# Reading a nanobody interface with a VapC toxin, swap by swap

The target is a type II toxin-antitoxin system VapC family toxin from Hymenobacter.

Target sequence: MSPTLLDTDTLSLLLRQQPTVDSRAYEYMQVQGVLQFSIITYYESLSGLLYRDARQQLRQFQQLVALHEIVPLTTESVAISARIEADLRSRGQSIGPTDTLIAGIALANNLQLATNNTRHFSRIEGLQLVNWTQ

Starting nanobody, numbered sequentially along the chain: QVQLVESGGGLVQAGGSLRLSCAASGYTEDIAIMGWFRQAPGKEREGVAAMYIIIGWRLYADSVKGRFTISRDKGKNTVYLQMDSLKPEDTATYYCAARLEGKTGPKYAHWGQGTQVTVSS

Co-folded model of the target and the binder:
Amino acid sequence: MSPTLLDTDTLSLLLRQQPTVDSRAYEYMQVQGVLQFSIITYYESLSGLLYRDARQQLRQFQQLVALHEIVPLTTESVAISARIEADLRSRGQSIGPTDTLIAGIALANNLQLATNNTRHFSRIEGLQLVNWTQ
Amino acid sequence: QVQLVESGGGLVQAGGSLRLSCAASGYTEDIAIMGWFRQAPGKEREGVAAMYIIIGWRLYADSVKGRFTISRDKGKNTVYLQMDSLKPEDTATYYCAARLEGKTGPKYAHWGQGTQVTVSS
């Protein structure tokens, strides 16, 4: 399996132990070593868990984070995200700002994106997509 | 400093069951993941199941999902692999392995000696 960045929804399914996503993650780790998700996904997942005061799930999330990789924002990834947003806006096809930031991280790091929101991300030229729910 | 000892292998007819055990000893406090691997003659070693020890997450290869169950004893560093509905293609040497907390990547640094499982028709 190629190097892959997990989006927030894919990570959420993994945390809820969805059978297909878990199986894909285990297969991926046997080849690539670690799971990778963006600092944006870290933020979205953490804020949701804190809002719900989900202490057990928060502990589980933080243990997972300690064993895997968070891919940061950089000036390079943000510049890519800005170009994506400008292009999509000029065509009336904007996606949400967190989605463009995630896409920029994936492209800057030569990662494909694991997502089940392929409709939004398919608008981004050069971004390879995979859906671990299937 | 971590020692892993597998047991429970043997010969079983197709459709039968076996339960493998992996006892960890030594400096086990830092074990984050314990996993089962298998290797058939002439094939590469492959992961079968894994468990995140603290949070209890269980992961399985597609080829064994629904037939194999990984579990552990609370209070002991012993992990089990219950193997049901065994098939001849499950024939392999089964290894227990451990990954420690704080290590880069999922490198399993500690391995057992292996236990043979043979499934006959």
């Amino acid at each position: 399996m190629s190097p892959t960045l997990l989006d927030t929804d894919t990570l959420s399914l993994l945390l809820r132990q969805q059978p297909t996503v878990d199986s894909r993650a285990y297969e991926y780790m046997q080849v690539q070593g670690v799971l990778q998700f963006s600092i944006i996904t870290y933020y979205e997942s953490l804020s949701g868990l804190l809002y719900r005061d989900a202490r057990q799930q928060l502990r589980q999330f933080q243990q997972l984070v300690a064993l895997h990789e968070i891919v940061p924002l950089t000036t390079e990834s943000v510049a890519i995200s800005a170009r994506i947003e400008a292009d999509l806006r000029s065509r009336g096809q904007s996606i949400g700002p967190t989605d463009t930031l995630i896409a920029g991280i994936a492209l800057a790091n030569n990662l494909q994106l694991a997502t089940n929101n392929t409709r939004h991300f398919s608008r981004i030229e050069g971004l390879q997509l995979v859906n671990w729910t299937q | 400093q971590v020692q892993l000892v597998e047991s429970g292998g043997g010969l079983v007819q197709a459709g039968g069951s076996l339960r493998l055990s992996c006892a960890a000893s030594g400096y086990t406090e830092d074990i984050a993941i314990m996993g089962w691997f298998r290797q058939a003659p002439g094939k590469e070693r492959e992961g079968v199941a894994a468990m995140y020890i603290i949070i209890g997450w269980r992961l399985y290869a597609d080829s064994v999902k629904g037939r194999f169950t990984i579990s552990r004893d609370k209070g002991k560093n012993t992990v089990y692999l219950q193997m049901d509905s065994l098939k001849p293609e499950d024939t392999a040497t089964y290894y227990c392995a451990a990954r420690l907390e704080g290590k880069t990547g999922p490198k399993y640094a500690h391995w057992g000696q292996g236990t043979q499982v043979t499934v006959s028709s």

Nothing here is measured in a lab: all structures and outcomes are computed predictions.

## 1. Positions 106 and 107

Do P to R at position 106 and K to F at position 107 increase binding, decrease it or leave it unchanged?

Prediction: They increase it, and this variant becomes the running best.

In the binder's CDR3 loop, P106 rests against the target's G33, while K107 has no lasting contact. R106 lies against the target's V34 and forms a salt bridge with its E69, and F107 covers its Q32 and G33. Charge pairing and added packing could both help, but this variant cannot separate them.

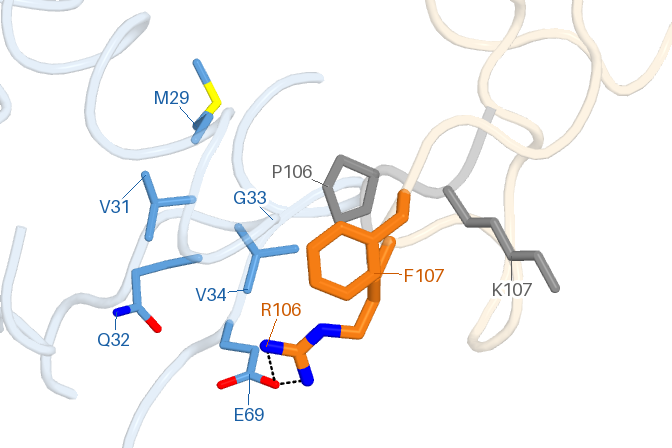
P to R at 106 and K to F at 107 near the target's Q32, G33, V34 and E69, with old side chains gray, new ones orange and target residues blue. The close-ups each come from a single predicted structure, whose polar contacts are dashed; some don't hold up in repeat predictions, and the text doesn't count them.

## 2. Position 55

Does the nanobody bind better with I to N at position 55?

Prediction: No, far worse. The running best stays.

I55 in CDR2 sits against the target's Q63. With asparagine there, no reliable bound arrangement emerges. The side chains are similar in size, so the site probably needs isoleucine's nonpolar surface or branched shape, even beside a polar glutamine.

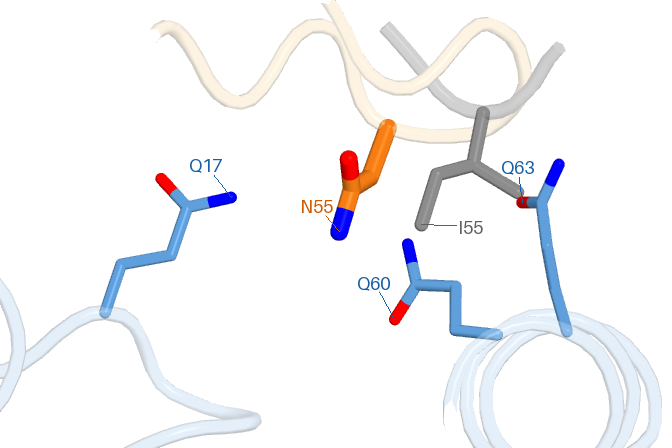
I to N at 55, with the target's Q17, Q60 and Q63.

## 3. Positions 50 and 107

Should we worry that A to D at position 50 and F to M at position 107 might harm binding?

Prediction: Yes, binding worsens, and neither swap is kept.

In CDR2, D50 touches the target's Y26 as A50 does, but puts a charge against an aromatic ring, which may be costly. M107 loses the phenylalanine's contacts with the target's Q32 and G33. The binder's D62 also ends up near the target's like-charged E27.

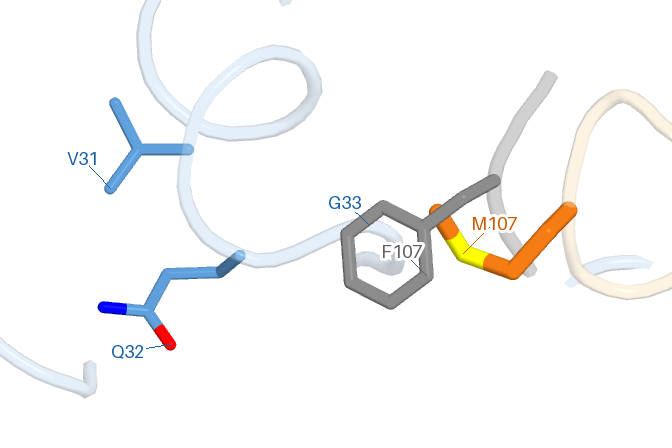
F to M at 107, with the target's V31, Q32 and G33.

## 4. Positions 54, 57 and 99

With I to L at position 54, W to T at position 57 and R to L at position 99, does the nanobody hold on as well as before?

Prediction: No, much less well. The running best stands.

In CDR2, I54 only grazes the target's Q63, but W57 spreads over its L14, Q17 and L64. R99 in CDR3 hydrogen-bonds to the target backbone at G33 and L67. The variant cannot be placed with confidence. Threonine lacks the broad ring and leucine's side chain cannot hydrogen-bond, so either loss could matter.

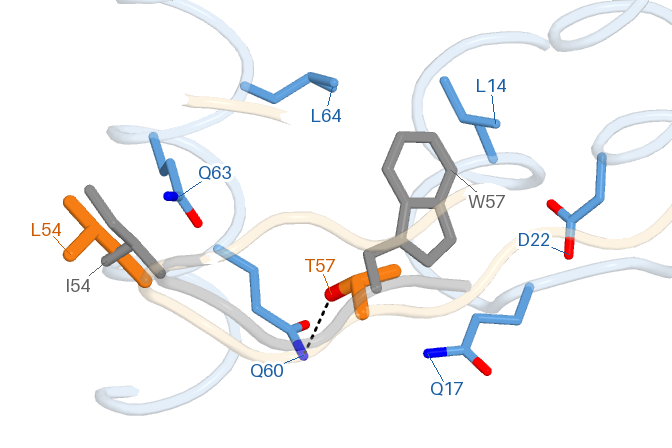
W to T at 57 and I to L at 54, with the target's L14, Q17, Q63 and L64.

## 5. Positions 52, 55 and 107

Is binding impaired by Y to R at position 52, I to V at position 55 and F to L at position 107?

Prediction: Yes, severely. All are discarded.

Y52 in CDR2 nestles against the target's L64 and L67 and hydrogen-bonds to its H68. Arginine would bring a charge to those leucines, while V55 and L107 offer less surface to the target's Q63 and Q32–G33, respectively. The modelled complex is too uncertain to show which matters most.

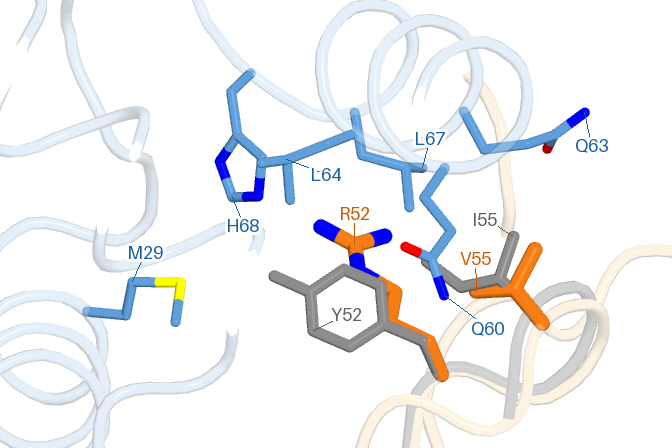
Y to R at 52 and I to V at 55, overlaid on the earlier design's pose, with the target's Q63, L64, L67 and H68.

## 6. Position 58

Does R to T at position 58 raise binding, lower it or make no difference?

Prediction: It raises it, giving a new running best.

R58 in CDR2 only brushes the target's Q17, and T58 brushes its Q17 and D22. Such faint contacts do not explain the gain. Threonine favors extended backbones, so it may steady this stretch of the binder.

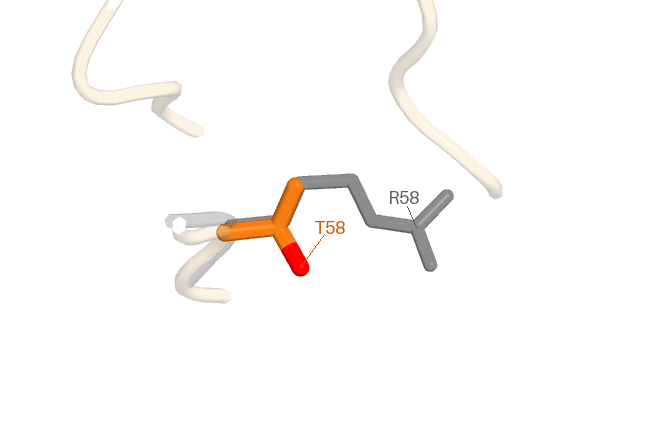
R to T at 58, with no target residue near enough to draw.

## 7. Position 101

Does E to S at position 101 make a better binder?

Prediction: No, about the same. The running best keeps E101.

Either side chain at this CDR3 position just skims the target's L67. Removing the negative charge changes little, as might be expected at the rim of an interface.

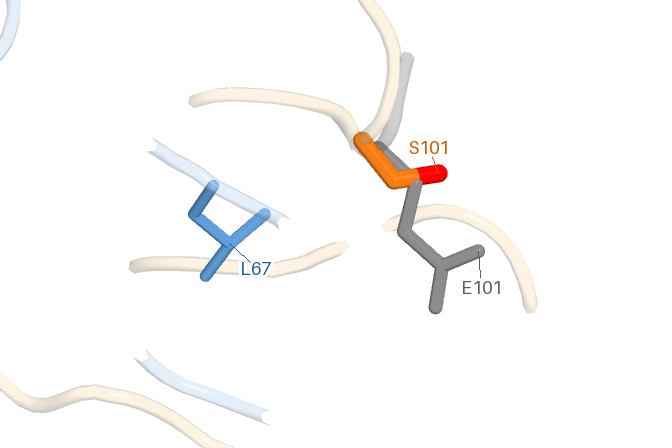
E to S at 101, with the target's L67.

## 8. Positions 32, 55 and 107

Is there reason to fear for binding with A to V at position 32, I to F at position 55 and F to Y at position 107?

Prediction: Yes, it worsens sharply, and the variant is dropped.

A32 in CDR1 meets the target's L67, I55 its Q60 and Q63, and F107 its Q32 and G33. Every swap adds bulk at an existing contact, and no dependable pose results. Crowding is plausible, though it cannot be pinned on one position.

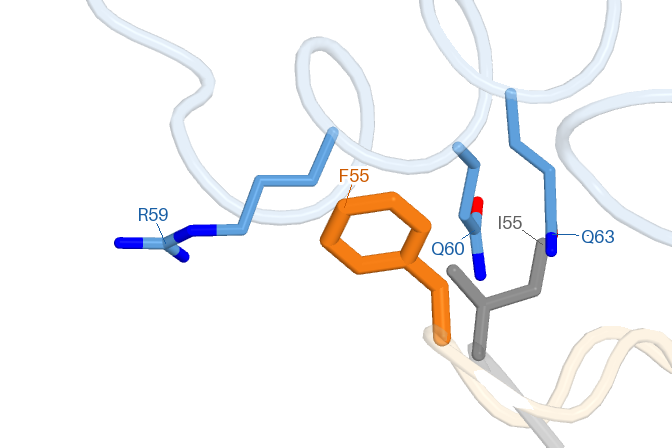
I to F at 55, with the target's R59, Q60 and Q63.

## 9. Positions 52, 106 and 107

Does the nanobody keep its grip with Y to R at position 52, R to S at position 106 and F to W at position 107?

Prediction: No, it holds far less well. The running best is unchanged.

Serine is uncharged and too short to reproduce R106's salt bridge with the target's E69 or, probably, its hydrogen bond to the Q32 backbone. W107 needs more room, and R52 again removes the ring from the target's leucines. Both variants with R52 lack a credible pose, though neither tests it alone.

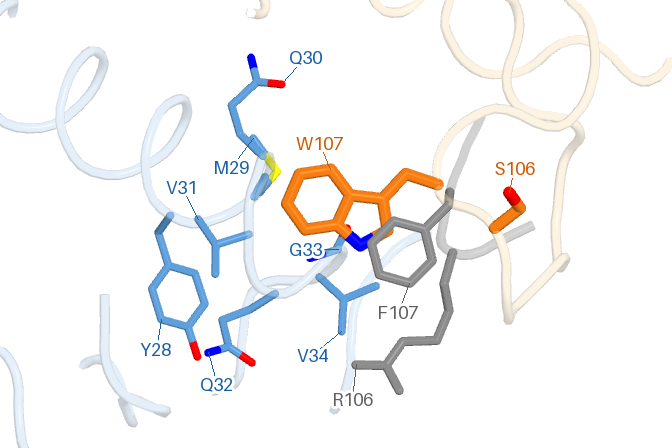
F to W at 107 and R to S at 106, overlaid on the earlier design's pose, with the target's Q32, G33 and V34.

## 10. Positions 54, 57 and 101

Does binding suffer from I to V at position 54, W to F at position 57 and E to S at position 101?

Prediction: Not at all; it improves. All are carried into the running best.

V54 settles against the target's Q63, which I54 hardly reaches. The ring at 57 trades the target's L14 and L64 for L15 and Q60, keeping Q17, and the binder's T58 gains a backbone hydrogen bond to that Q17. S101 still skims the target's L67 and is neutral alone in variant 7, so the gain probably reflects a closer CDR2 fit.

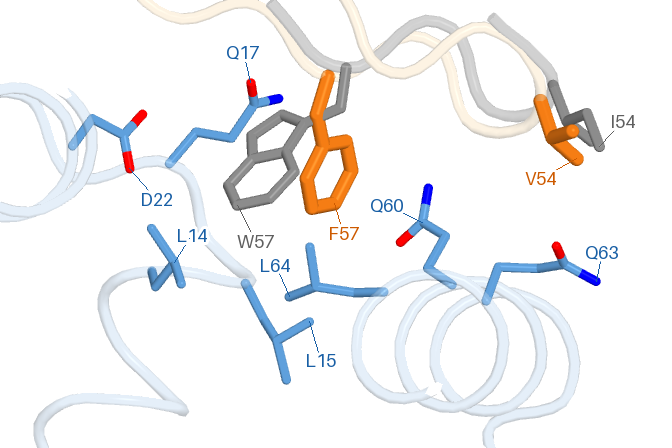
W to F at 57 and I to V at 54, with the target's L15, Q17, Q60 and Q63.

## 11. Positions 28, 32 and 109

Is binding stronger, weaker or unchanged with T to I at position 28, A to G at position 32 and A to S at position 109?

Prediction: Stronger. This variant takes over as the running best.

Positions 28 in CDR1 and 109 in CDR3 make no steady contact before or after, and G32 touches the target's L67 less than alanine does. Elsewhere, the binder's Y52 gains packing with the target's H68, and L59 with its M29, while T58 loses its hydrogen bond. The binder may be reseating, but the swapped residues' own contacts do not explain the improvement.

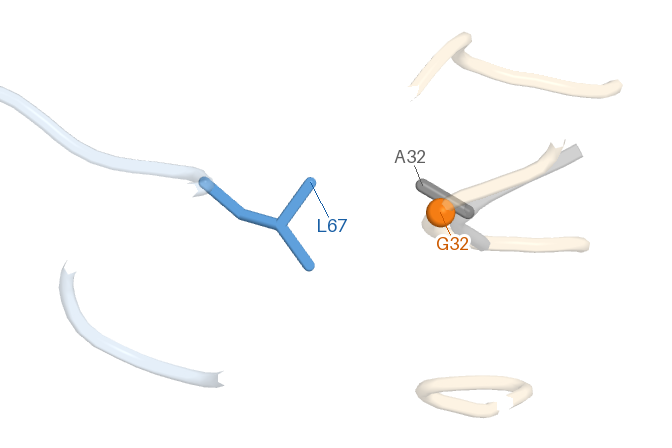
A to G at 32, with the target's L67.

## 12. Positions 103 and 106

Is binding better with K to D at position 103 and R to F at position 106?

Prediction: No, worse. The running best retains both positive residues.

K103 in CDR3 hydrogen-bonds to the target backbone at H68, and R106 engages the target's Q32, V34 and E69. Neither replacement keeps a stable contact, and the binder's R99 and F107 lose some of theirs. A loop made more negative probably suits backbone carbonyls and a glutamate poorly.

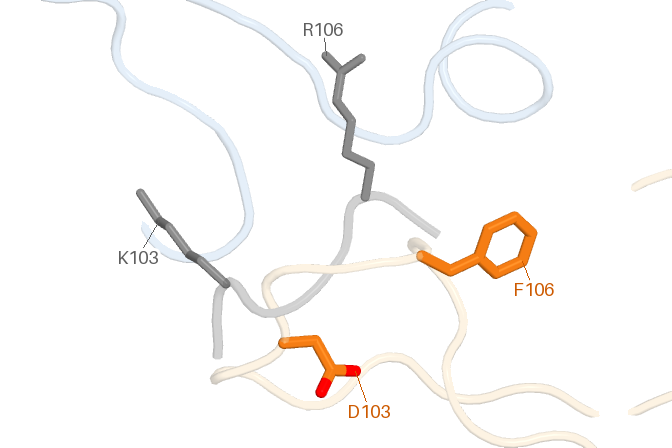
R to F at 106 and K to D at 103, with the old binder overlaid on the new pose and no target residue near enough to draw.

## 13. Positions 57, 59 and 106

Should F to L at position 57, L to F at position 59 and R to K at position 106 worry us?

Prediction: Yes, binding falls steeply. None is kept.

L57 retains the target's Q17 but loses L15 and Q60. F59 in CDR2 adds the target's L14 to the D22, Y26 and M29 that leucine already touches. K106 stays positive yet finds no steady partner, hinting that arginine's reach and forked tip matter. The binder's K65 and R99 also lose hydrogen bonds to the target backbone at P19 and G33, respectively.

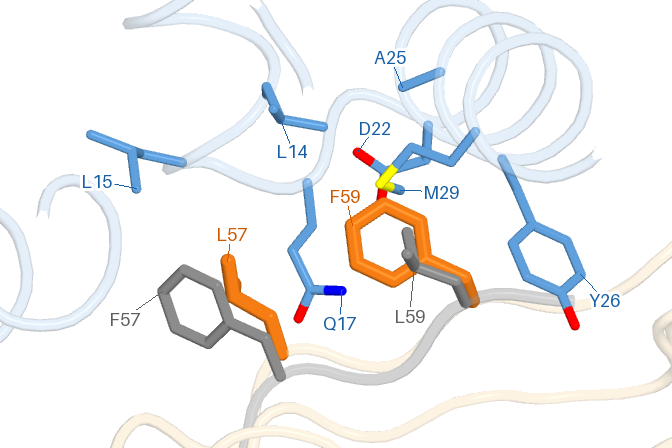
L to F at 59 and F to L at 57, with the target's L14, L15, Q17, D22, Y26 and M29.

## 14. Position 107

Does the variant with F to Q at position 107 hold on as well as before?

Prediction: Yes, about as well. The running best keeps F107.

The ring lies across the target's V31, Q32 and G33, whereas glutamine makes no lasting contact. That packing therefore seems dispensable here, which points, without proof, toward R106 as the helpful swap in variant 1 and D50 as the harmful one in variant 3.

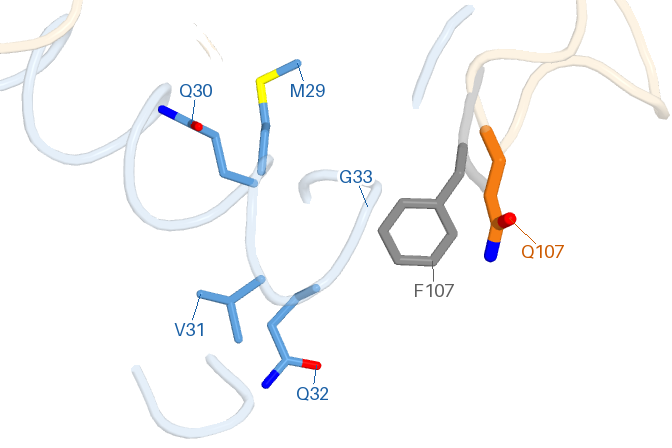
F to Q at 107, with the target's V31, Q32 and G33.

## 15. Positions 54, 57 and 99

Is binding impaired by V to Y at position 54, F to Y at position 57 and R to Y at position 99?

Prediction: Yes, impaired. The running best stays.

Y57 gains hydrogen bonds to the target's Q60 and L15 backbone, plus packing with its L64. However, Y54 only grazes the target's Q63, and Y99 leans on its V34 and L67 without arginine's hydrogen bonds. The binder's L59 also loses the target's M29. These losses apparently outweigh the new contacts.

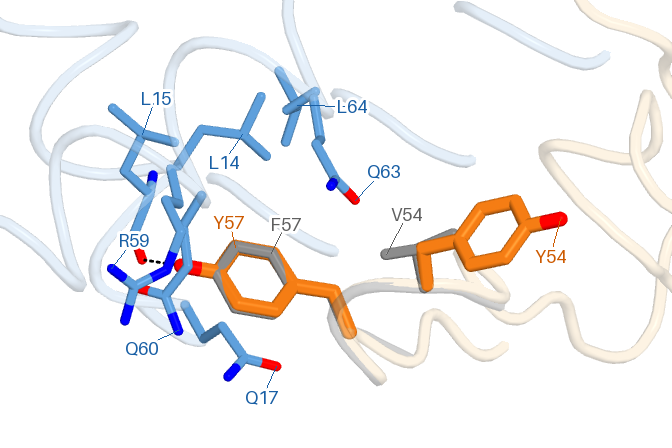
F to Y at 57 and V to Y at 54, with the target's L15, Q60, Q63 and L64.

## What this target wants

The best design is variant 11, which also carries the swaps from variants 1, 6 and 10. It is predicted to bind far better than the start, with a confidently modelled interface.

Its sequence: QVQLVESGGGLVQAGGSLRLSCAASGYIEDIGIMGWFRQAPGKEREGVAAMYIVIGFTLYADSVKGRFTISRDKGKNTVYLQMDSLKPEDTATYYCAARLSGKTGRFYSHWGQGTQVTVSS

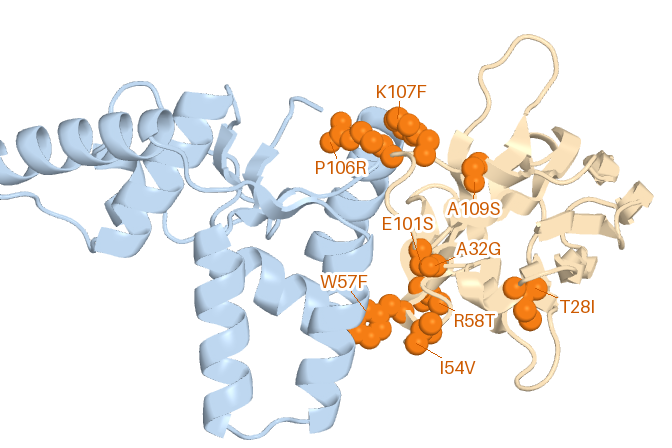
The whole final complex, target pale blue and binder pale orange, with side chains that differ from the start as orange spheres.

The predictions favor a snug, largely nonpolar CDR2 against the target's helices: V54 and I55 at the target's Q63, an aromatic residue at 57 near its L15 and Q17, and Y52 at its L64, L67 and H68. The binder's A50 and L59 meet the target's Y26, and threonine is preferred to arginine at 58. Framework residues 47–49, D62 and K65, never varied here, add hydrogen bonds.

In CDR3, the predictions favor long, positive hydrogen-bond donors: R99 and K103 for the target's backbone, and R106 for its E69. Position 101 tolerates serine, and 107 glutamine.

The clearest swap to avoid is asparagine at 55. Charges at 50 or 52, extra bulk at 32 or 55, loss of the ring at 57 and replacement of those CDR3 donors also accompany weaker predicted binding, though only in combination with other swaps.